# A helical minibinder against an SMI1/KNR4 family protein

The target, an SMI1/KNR4 family protein from Actinomycetes: MAPARPVDELAALTGWTGHADAGSSWEEVESALGLTLPADVKELSERFPTGLFCSFVEIYAPPEAFLAEARDSLELLSEQDDLPHPVHPAPGGLLPWAGTTEGHTLCWLTGDPDPDRWPVVFCDDEFERWGEYAGGAVAFLRDLMSGRFRHDLLDEHLEGCDPVFDQIQEMEAK

The starting binder, 63 residues long: MTLEEIREIQKRFKRIIKRLKKILEERGDNSEDSERFITAIRAIFKEIMKELYIEFLREQRER

Structure prediction before any mutation:
């Protein structure tokens, strides 16, 4: 059997069998950010609607929500002193793609011209303690949900948590 | 309460923590007690955020 994609493994781990609406356009988001985004996060947003992994990780989806949330997180990062990384739009800077219910910020380092090679970095709610993961965002989520990746910053919430996905239904009129 | 409102509350909590730390720093207060105080407030904020998300998901299911 061919190896499953990380997004497929994540769906199996969480028991999620639904899909998100596939009509969202990433082109406007990418134009606004001045970056091409990784393919895996676009695949994630096609499979998983807005929601929480393990009552803990909230990804920025769909594309319109991604832009708004990423900009808010970039603003917070830019207000901090002594960050270990530059902040987008500075070259190679942090680009947030998710947060947690405990205030973590999950980012890429955007230095590689191939966004599919961007590593994940993450920090606590004070932007002081940082961790790294060498793979992409969806592989990171898969490895968190399966327990294959552990880190002191994240383990307290994840210990004893069932790896479920809870969809959030944001059907309010705009 | 909407998801957007919950996200905004979390941003406000992060800014409040930064402000408290700045006030303590400006007074020259870098004691272990001040650090423990900040940690305790952060824990309270995290628990509030957890309850907000749980209640939001519960209300959604009841619809």
């Amino acid at each position: 059997m061919a190896p499953a994609r990380p997004v497929d493994e994540l769906a199996a781990l969480t028991g999620w069998t639904g899909h998100a609406d596939a009509g969202s356009s990433w082109e406007e988001v990418e134009s606004a950010l001045g970056l091409t985004l990784p393919a895996d996060v676009k695949e994630l947003s096609e499979r998983f609607p807005t929601g929480l992994f393990c009552s803990f990780v909230e990804i920025y989806a769909p594309p319109e929500a991604f832009l708004a949330e990423a900009r808010d997180s970039l603003e917070l990062l830019s207000e901090q002193d002594d960050l270990p990384h530059p902040v987008h739009p500075a070259p190679g800077g942090l680009l947030p793609w998710a947060g947690t219910t405990e205030g973590h910020t999950l980012c890429w380092l955007t230095g590689d011209p191939d966004p599919d090679r961007w590593p994940v970095v993450f920090c606590d709610d004070e932007f002081e303690r940082w961790g790294e993961y060498a793979g992409g965002a969806v592989a990171f989520l898969r490895d968190l949900m399966s327990g294959r990746f552990r880190h002191d910053l994240l383990d307290e919430h994840l210990e004893g948590c069932d790896p479920v996905f809870d969809q959030i239904q944001e059907m309010e009129a705009k | 309460m909407t998801l957007e409102e919950i996200r905004e509350i979390q941003k406000r909590f992060k800014r409040i923590i930064k402000r408290l730390k700045k006030i303590l720093e400006e007074r020259g207060d870098n004691s272990e007690d001040s650090e423990r105080f900040i940690t305790a407030i952060r824990a309270i904020f995290k628990e509030i955020m957890k309850e907000l998300y749980i209640e939001f998901l519960r209300e959604q299911r009841e619809r």

The site was strongly acidic. The binder's first helix laid R7, K11, R15 and K18 along a target helix bearing E69, D72, L76 and E79. Binder K14, K21, R42 and K46 gathered around the target loops containing E102 and D125 to E128. Binder Y53 lay against target L52, E58 and T101, while binder L3, F56 and Q60 surrounded target I168.

Each mutant was compared with the reference, meaning the best design up to that point. All structures and effects described here were predicted by a model, and none was verified by measurement.

## K18→E/R42→M/F56→A

Computed binding went down with K18→E/R42→M/F56→A. K18 had donated a hydrogen bond to the backbone of target E79; glutamate bonded to target Q80 instead, but brought a negative charge close to E79. Methionine stayed against target D125 and E126 without arginine's salt bridges, and alanine no longer reached target I168. The binder also shifted, and any of the three mutations could have contributed.

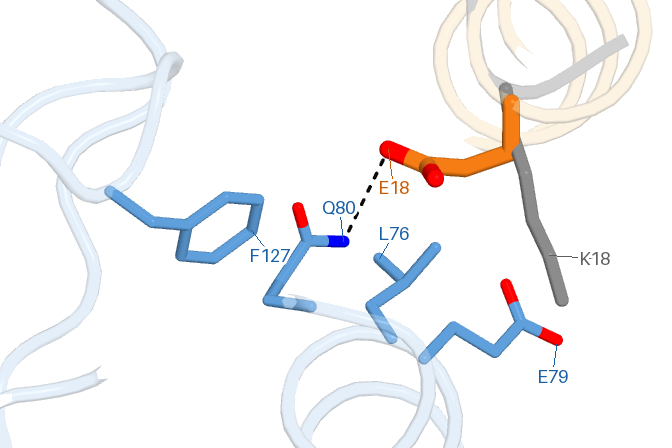
K18→E near target E79 and Q80, with the old binder overlaid on the new pose, the old side chain gray, the new one orange and target residues blue. Throughout, dashed lines are the polar contacts of just the one model drawn; the text follows the consensus of the predictions, so the two can differ.

## Q10→L/K46→L

The pair Q10→L/K46→L was predicted to be harmless. Position 10 exchanged hydrogen bonds to the backbone of target T100 and T101 for contact with G103. L46 still touched target E102 and D125, though the salt bridge to D125 was gone. Nonpolar contact may have offset the lost polar bonds. Without a gain, the starting design remained the reference.

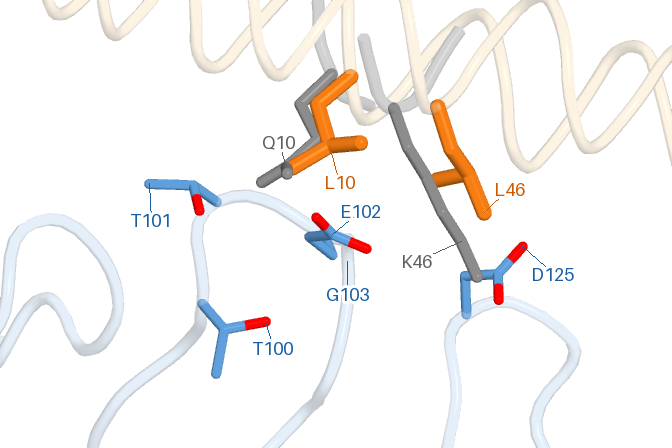
Q10→L and K46→L beside target T100 to G103 and D125.

## L3→F/L57→P/R61→H

L3→F/L57→P/R61→H left computed binding about the same and was not kept. The larger F3 added target T50 and Y60 to leucine's contacts with E58 and I168. Proline, which usually strains a helix, touched target M171 in place of D166, and H61 lacked arginine's salt bridge to D166. Gains and losses may have cancelled.

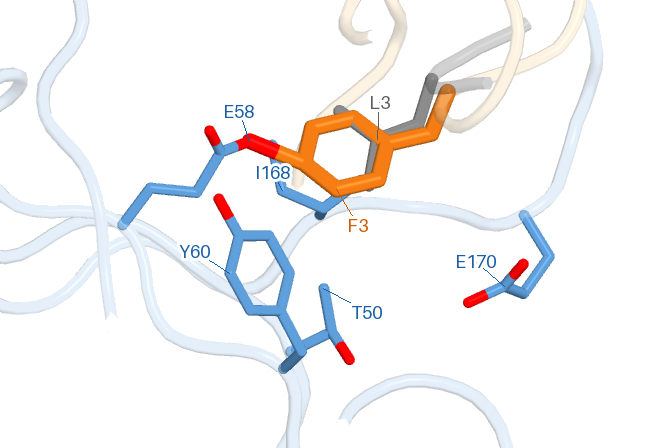
L3→F among target T50, E58, Y60 and I168.

## R7→K/K50→R

The R7→K/K50→R mutant was predicted to bind more tightly and became the reference. K7 preserved the salt bridges to target E58 and E69. K50 had lacked a stable partner, whereas arginine, with its longer reach, paired with target E102. That bridge was a plausible source of the gain, although neither mutation was tested alone. Binder Y53 meanwhile lost its hydrogen bond to target E58.

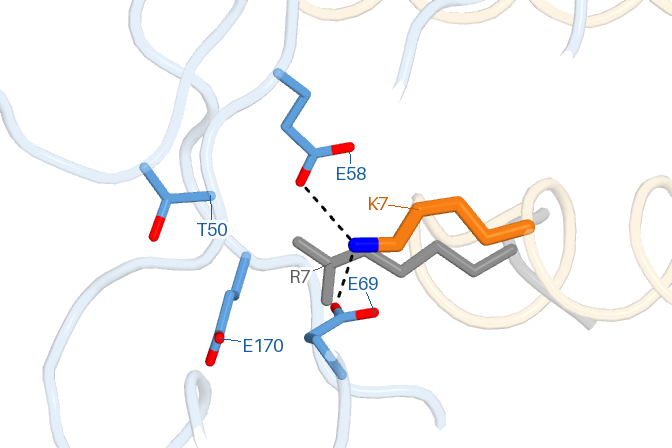
R7→K with target E58 and E69.

## L3→P/R42→F/L57→Y

L3→P/R42→F/L57→Y was predicted to be very harmful. In the reference, L3 had rested on target I168, L57 on target L52 and S55, and R42 had bridged target D125 and E126. The mutant could not be placed reliably, so its contacts were unknown. Lost charge pairing, a proline in the first helix and extra bulk at 57 were all possible causes.

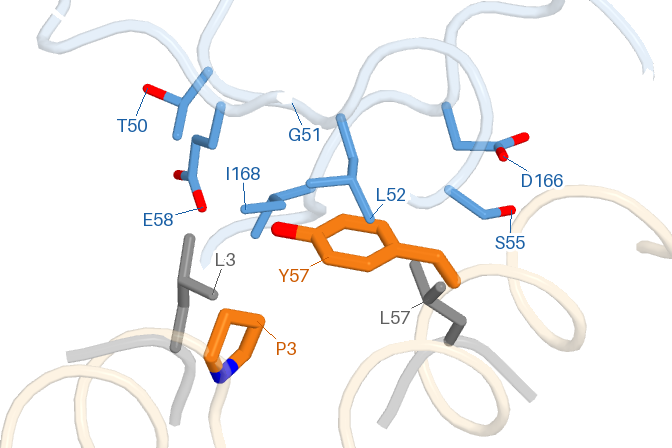
L57→Y and L3→P, with target L52, S55, E58 and I168.

## K11→Q/K18→R

Computed binding hardly moved with K11→Q/K18→R, and the reference stood. Glutamine gave up the salt bridge to target D72 and only grazed L76. R18 kept the hydrogen bond to the backbone of target E79 and also leaned against that residue. Either the D72 bridge was dispensable or the arginine made up for it.

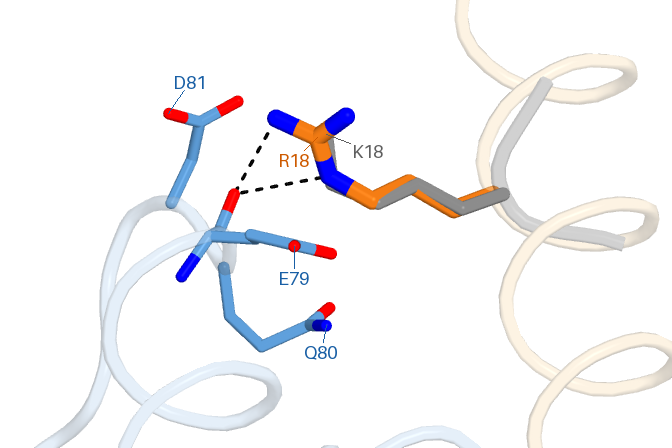
K18→R beside target E79, Q80 and D81.

## I38→E/Y53→L/R61→H

With I38→E/Y53→L/R61→H, computed binding fell steeply. I38 had sat at the edge of target E126, Y53 against target T101, and R61 had bonded to target S55 and D166. No dependable arrangement emerged for the mutant. Since R61→H had been tolerated in another combination, suspicion fell more on the added acid near E126 or the missing aromatic ring at 53.

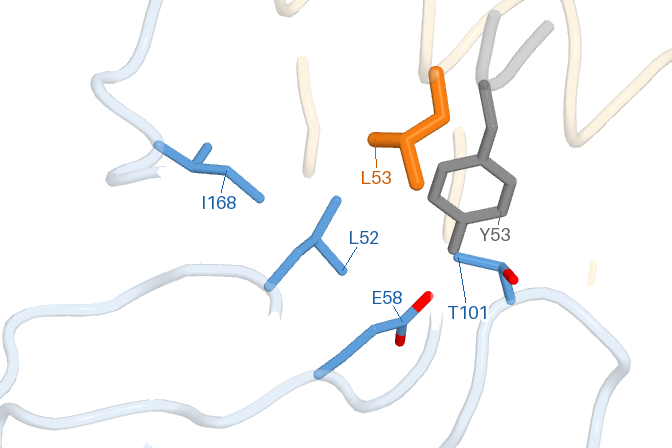
Y53→L with target L52, E58, T101 and I168.

## E4→R/E35→K/R63→Q

E4→R/E35→K/R63→Q was predicted to bind better, and all three mutations were carried forward. Q63 formed a hydrogen bond to target E170, where arginine had found no lasting partner. Positions 4 and 35 made no stable contact before or after, but reversing their charges may have strengthened long-range attraction to the acidic target. Elsewhere, binder Y53 regained its bond to target E58, and binder K7 lost its bridge to target E69.

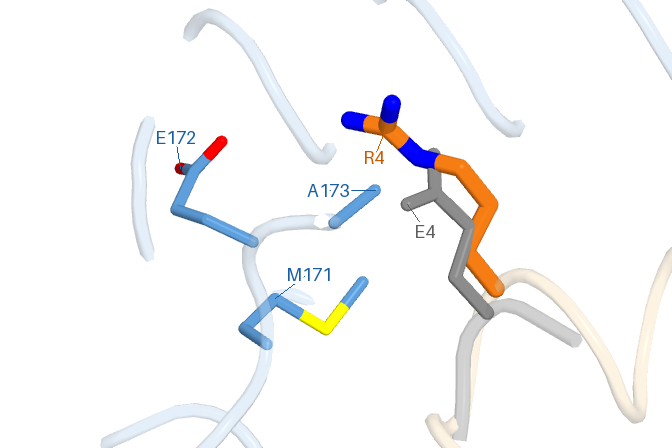
E4→R with target M171, E172 and A173.

## R15→Y/R42→Y/Q63→Y

The R15→Y/R42→Y/Q63→Y mutant was predicted to bind far more weakly. R15 had formed salt bridges with target E75 and E79, and R42 with target D125 and E126. The tyrosines touched the same patches and hydrogen-bonded to E79 and D125, while Y63 lost the bond to target E170. Neutral hydroxyls were probably poor substitutes for positive charges between paired carboxylates.

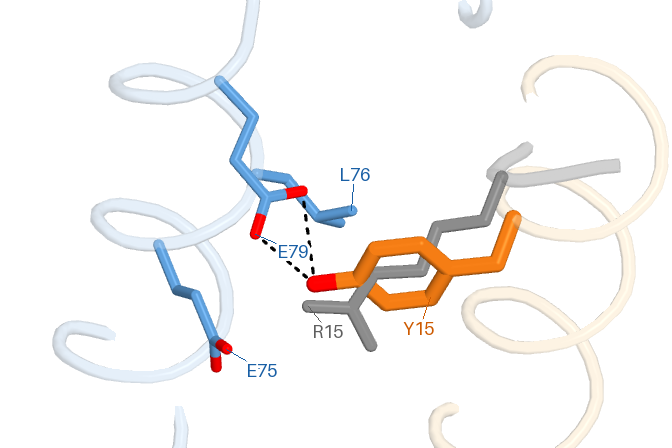
R15→Y facing target E75, L76 and E79.

## K46→L/Y53→F

K46→L/Y53→F made no clear difference to computed binding and was not adopted. Leucine lay against target E102, giving up lysine's bond to its backbone and the salt bridges to E102 and D125. Phenylalanine stayed on target T101 but lost contact with L52 and the hydrogen bond to E58. Neither the charge at 46 nor the hydroxyl at 53 appeared essential.

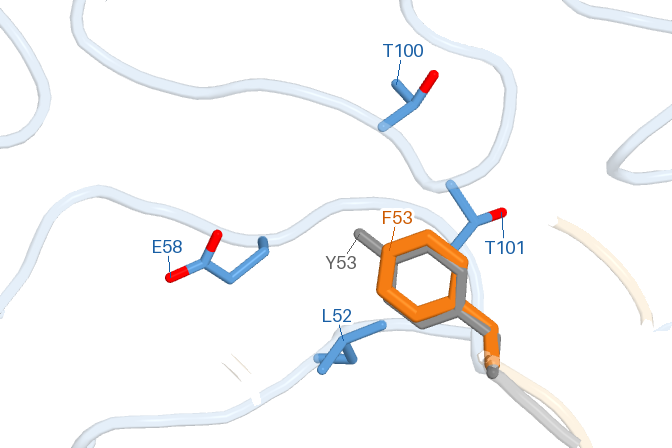
Y53→F near target L52, E58, T100 and T101.

## K14→I/R50→K/Q63→R

K14→I/R50→K/Q63→R was predicted to bind about as well as the reference, which was retained. Isoleucine lost lysine's contacts with target G103 and F127, but kept D125 and reached the nonpolar L76. K50 let go of target E102, and position 63 moved from target E170 to M171. New contacts, including a bond from binder K7 to the backbone of target T100, may have compensated.

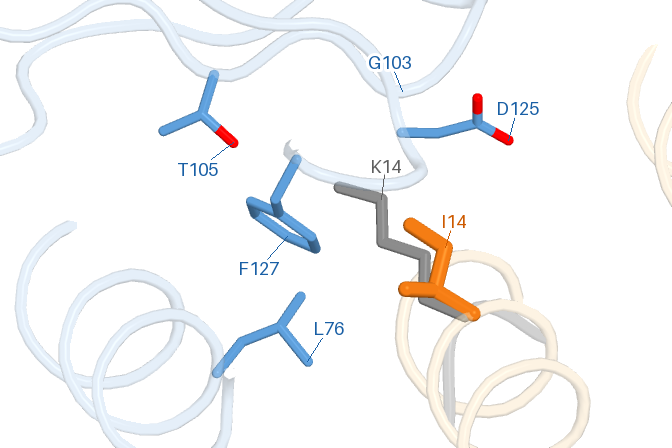
K14→I among target L76, G103, D125 and F127.

## K14→A/R15→Y/Y53→F

Computed binding dropped sharply with K14→A/R15→Y/Y53→F. K14 had fitted among target G103, D125 and F127, whereas alanine merely brushed D125. Y15 kept none of arginine's contacts with target E75, L76 and E79, and F53 retained only target T101. Because Y53→F had been tolerated earlier, the first helix was the likelier source of the loss. R15→Y had now appeared in two large declines, though never alone.

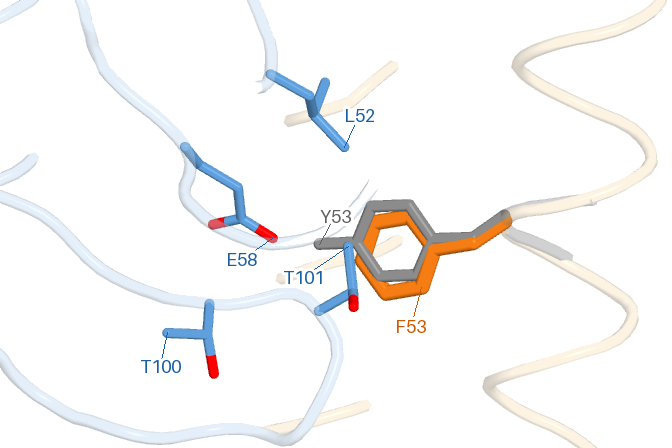
Y53→F with target L52, E58, T100 and T101.

## E8→D/Y53→F

E8→D/Y53→F was predicted to be neutral and was set aside. Shortening the acid at position 8 still left a negative charge near target D72, so any repulsion presumably persisted. F53 again rested on target T101 without bonding to E58, further evidence that the hydroxyl contributed little.

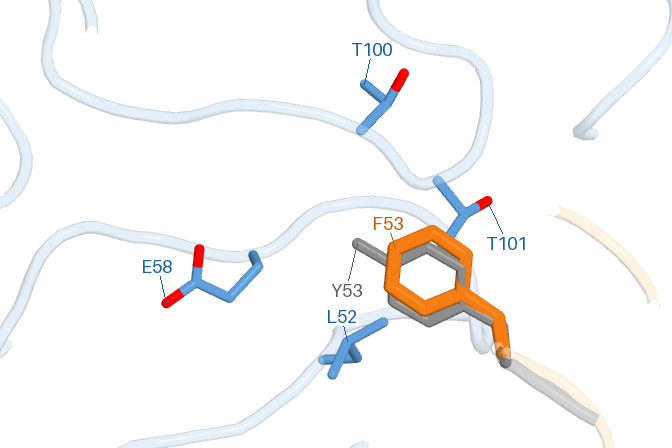
Y53→F beside target L52, E58, T100 and T101.

## K46→L/F56→M

Computed binding went up with K46→L/F56→M, making this mutant the reference. Leucine again replaced lysine's polar bonds with simple contact at target E102, and methionine took over phenylalanine's place on target I168. Binder K7 gained a hydrogen bond to target Y60, while binder R61 lost its bridge to target D166. K46→L had twice appeared in neutral mutants, suggesting that the flexible methionine, or the combination, allowed a better fit. The contacts did not settle the matter.

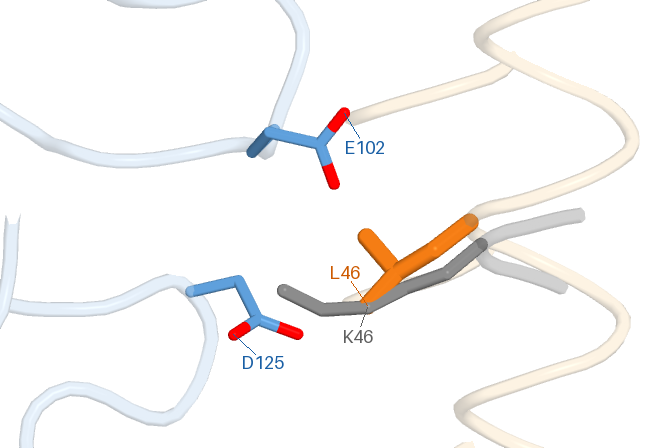
K46→L next to target E102 and D125.

## Q10→E/K21→E/R50→E

The Q10→E/K21→E/R50→E mutant was predicted to bind worse. E10 lost glutamine's hydrogen bond to the backbone of target T100. Position 21, formerly paired with target E126 and E128, now faced them with a like charge, and position 50 parted from target E102. Replacing attraction with repulsion on this acidic surface probably accounted for the decline.

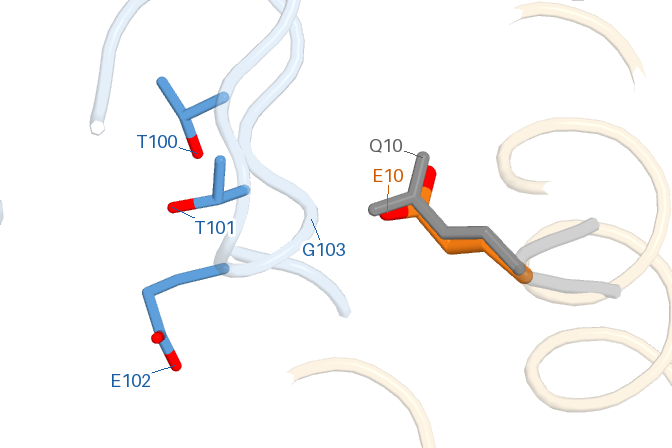
Q10→E beside target T100, T101, E102 and G103.

## K7→N/K11→Q/R42→E

K7→N/K11→Q/R42→E was predicted to be harmful. N7 hydrogen-bonded to target E58 and Y60, and Q11 to the backbone of target D72, but neither amide could replace the lysines' salt bridges. E42 put an acid against target D125 and E126, arginine's former partners. Given the earlier tolerance of K11→Q, positions 42 and 7 seemed the likelier causes.

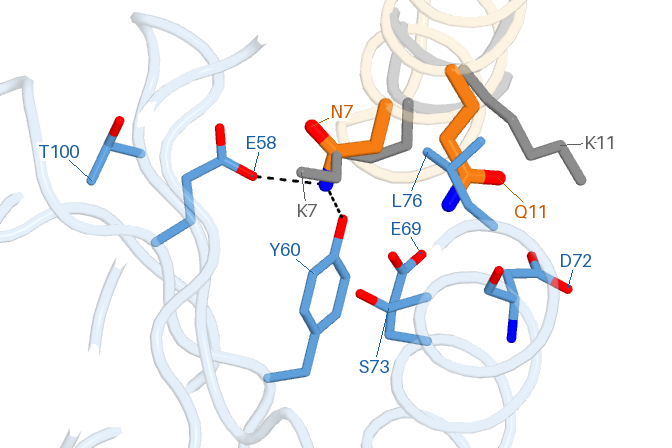
K7→N and K11→Q with target E58, Y60, E69, D72 and L76.

## The final design and what the target favored

The best design carried E4→R/R7→K/E35→K/K46→L/K50→R/F56→M/R63→Q and was predicted to bind far better than the starting binder, with a confidently modelled interface.

Its sequence was: MTLREIKEIQKRFKRIIKRLKKILEERGDNSEDSKRFITAIRAIFLEIMRELYIEMLREQREQ

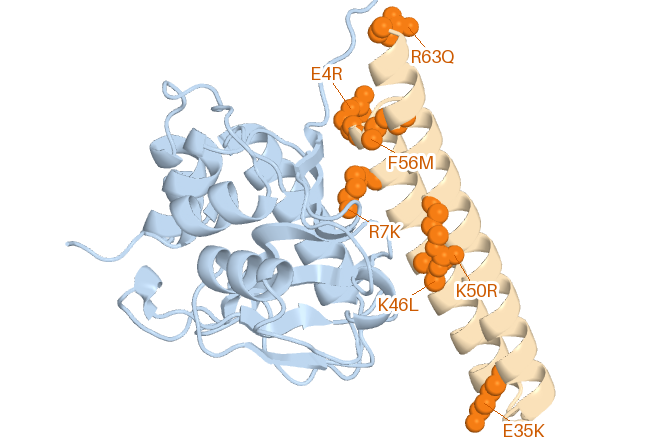
The final complex, with the target pale blue, the binder pale orange and the side chains that differ from the start as orange spheres.

The predictions favored long, positively charged side chains facing the target's acids. Binder K7 paired with target E58, binder K11, R15 and K18 with the target acids from D72 to D81, and binder R50 with target E102. Binder K21 and R42 engaged the target loop bearing D125, E126 and E128. The case was strongest for R15 and R42: every mutant lacking either was predicted to bind worse, although each carried other mutations too.

Elsewhere, the predictions favored side chains that filled space. These were lysine or isoleucine at binder position 14, an aromatic ring at 53 against target T101, and leucine at 46 together with methionine at 56. Binder L3, M56 and Q60 enclosed target I168, and Q60 also bonded to the neighboring backbone.

The changes to avoid, judged from combined mutations, were acids facing the target's acidic loops, neutral replacements for R15 or R42, alanine at 14 or 56, and loss of the ring at 53.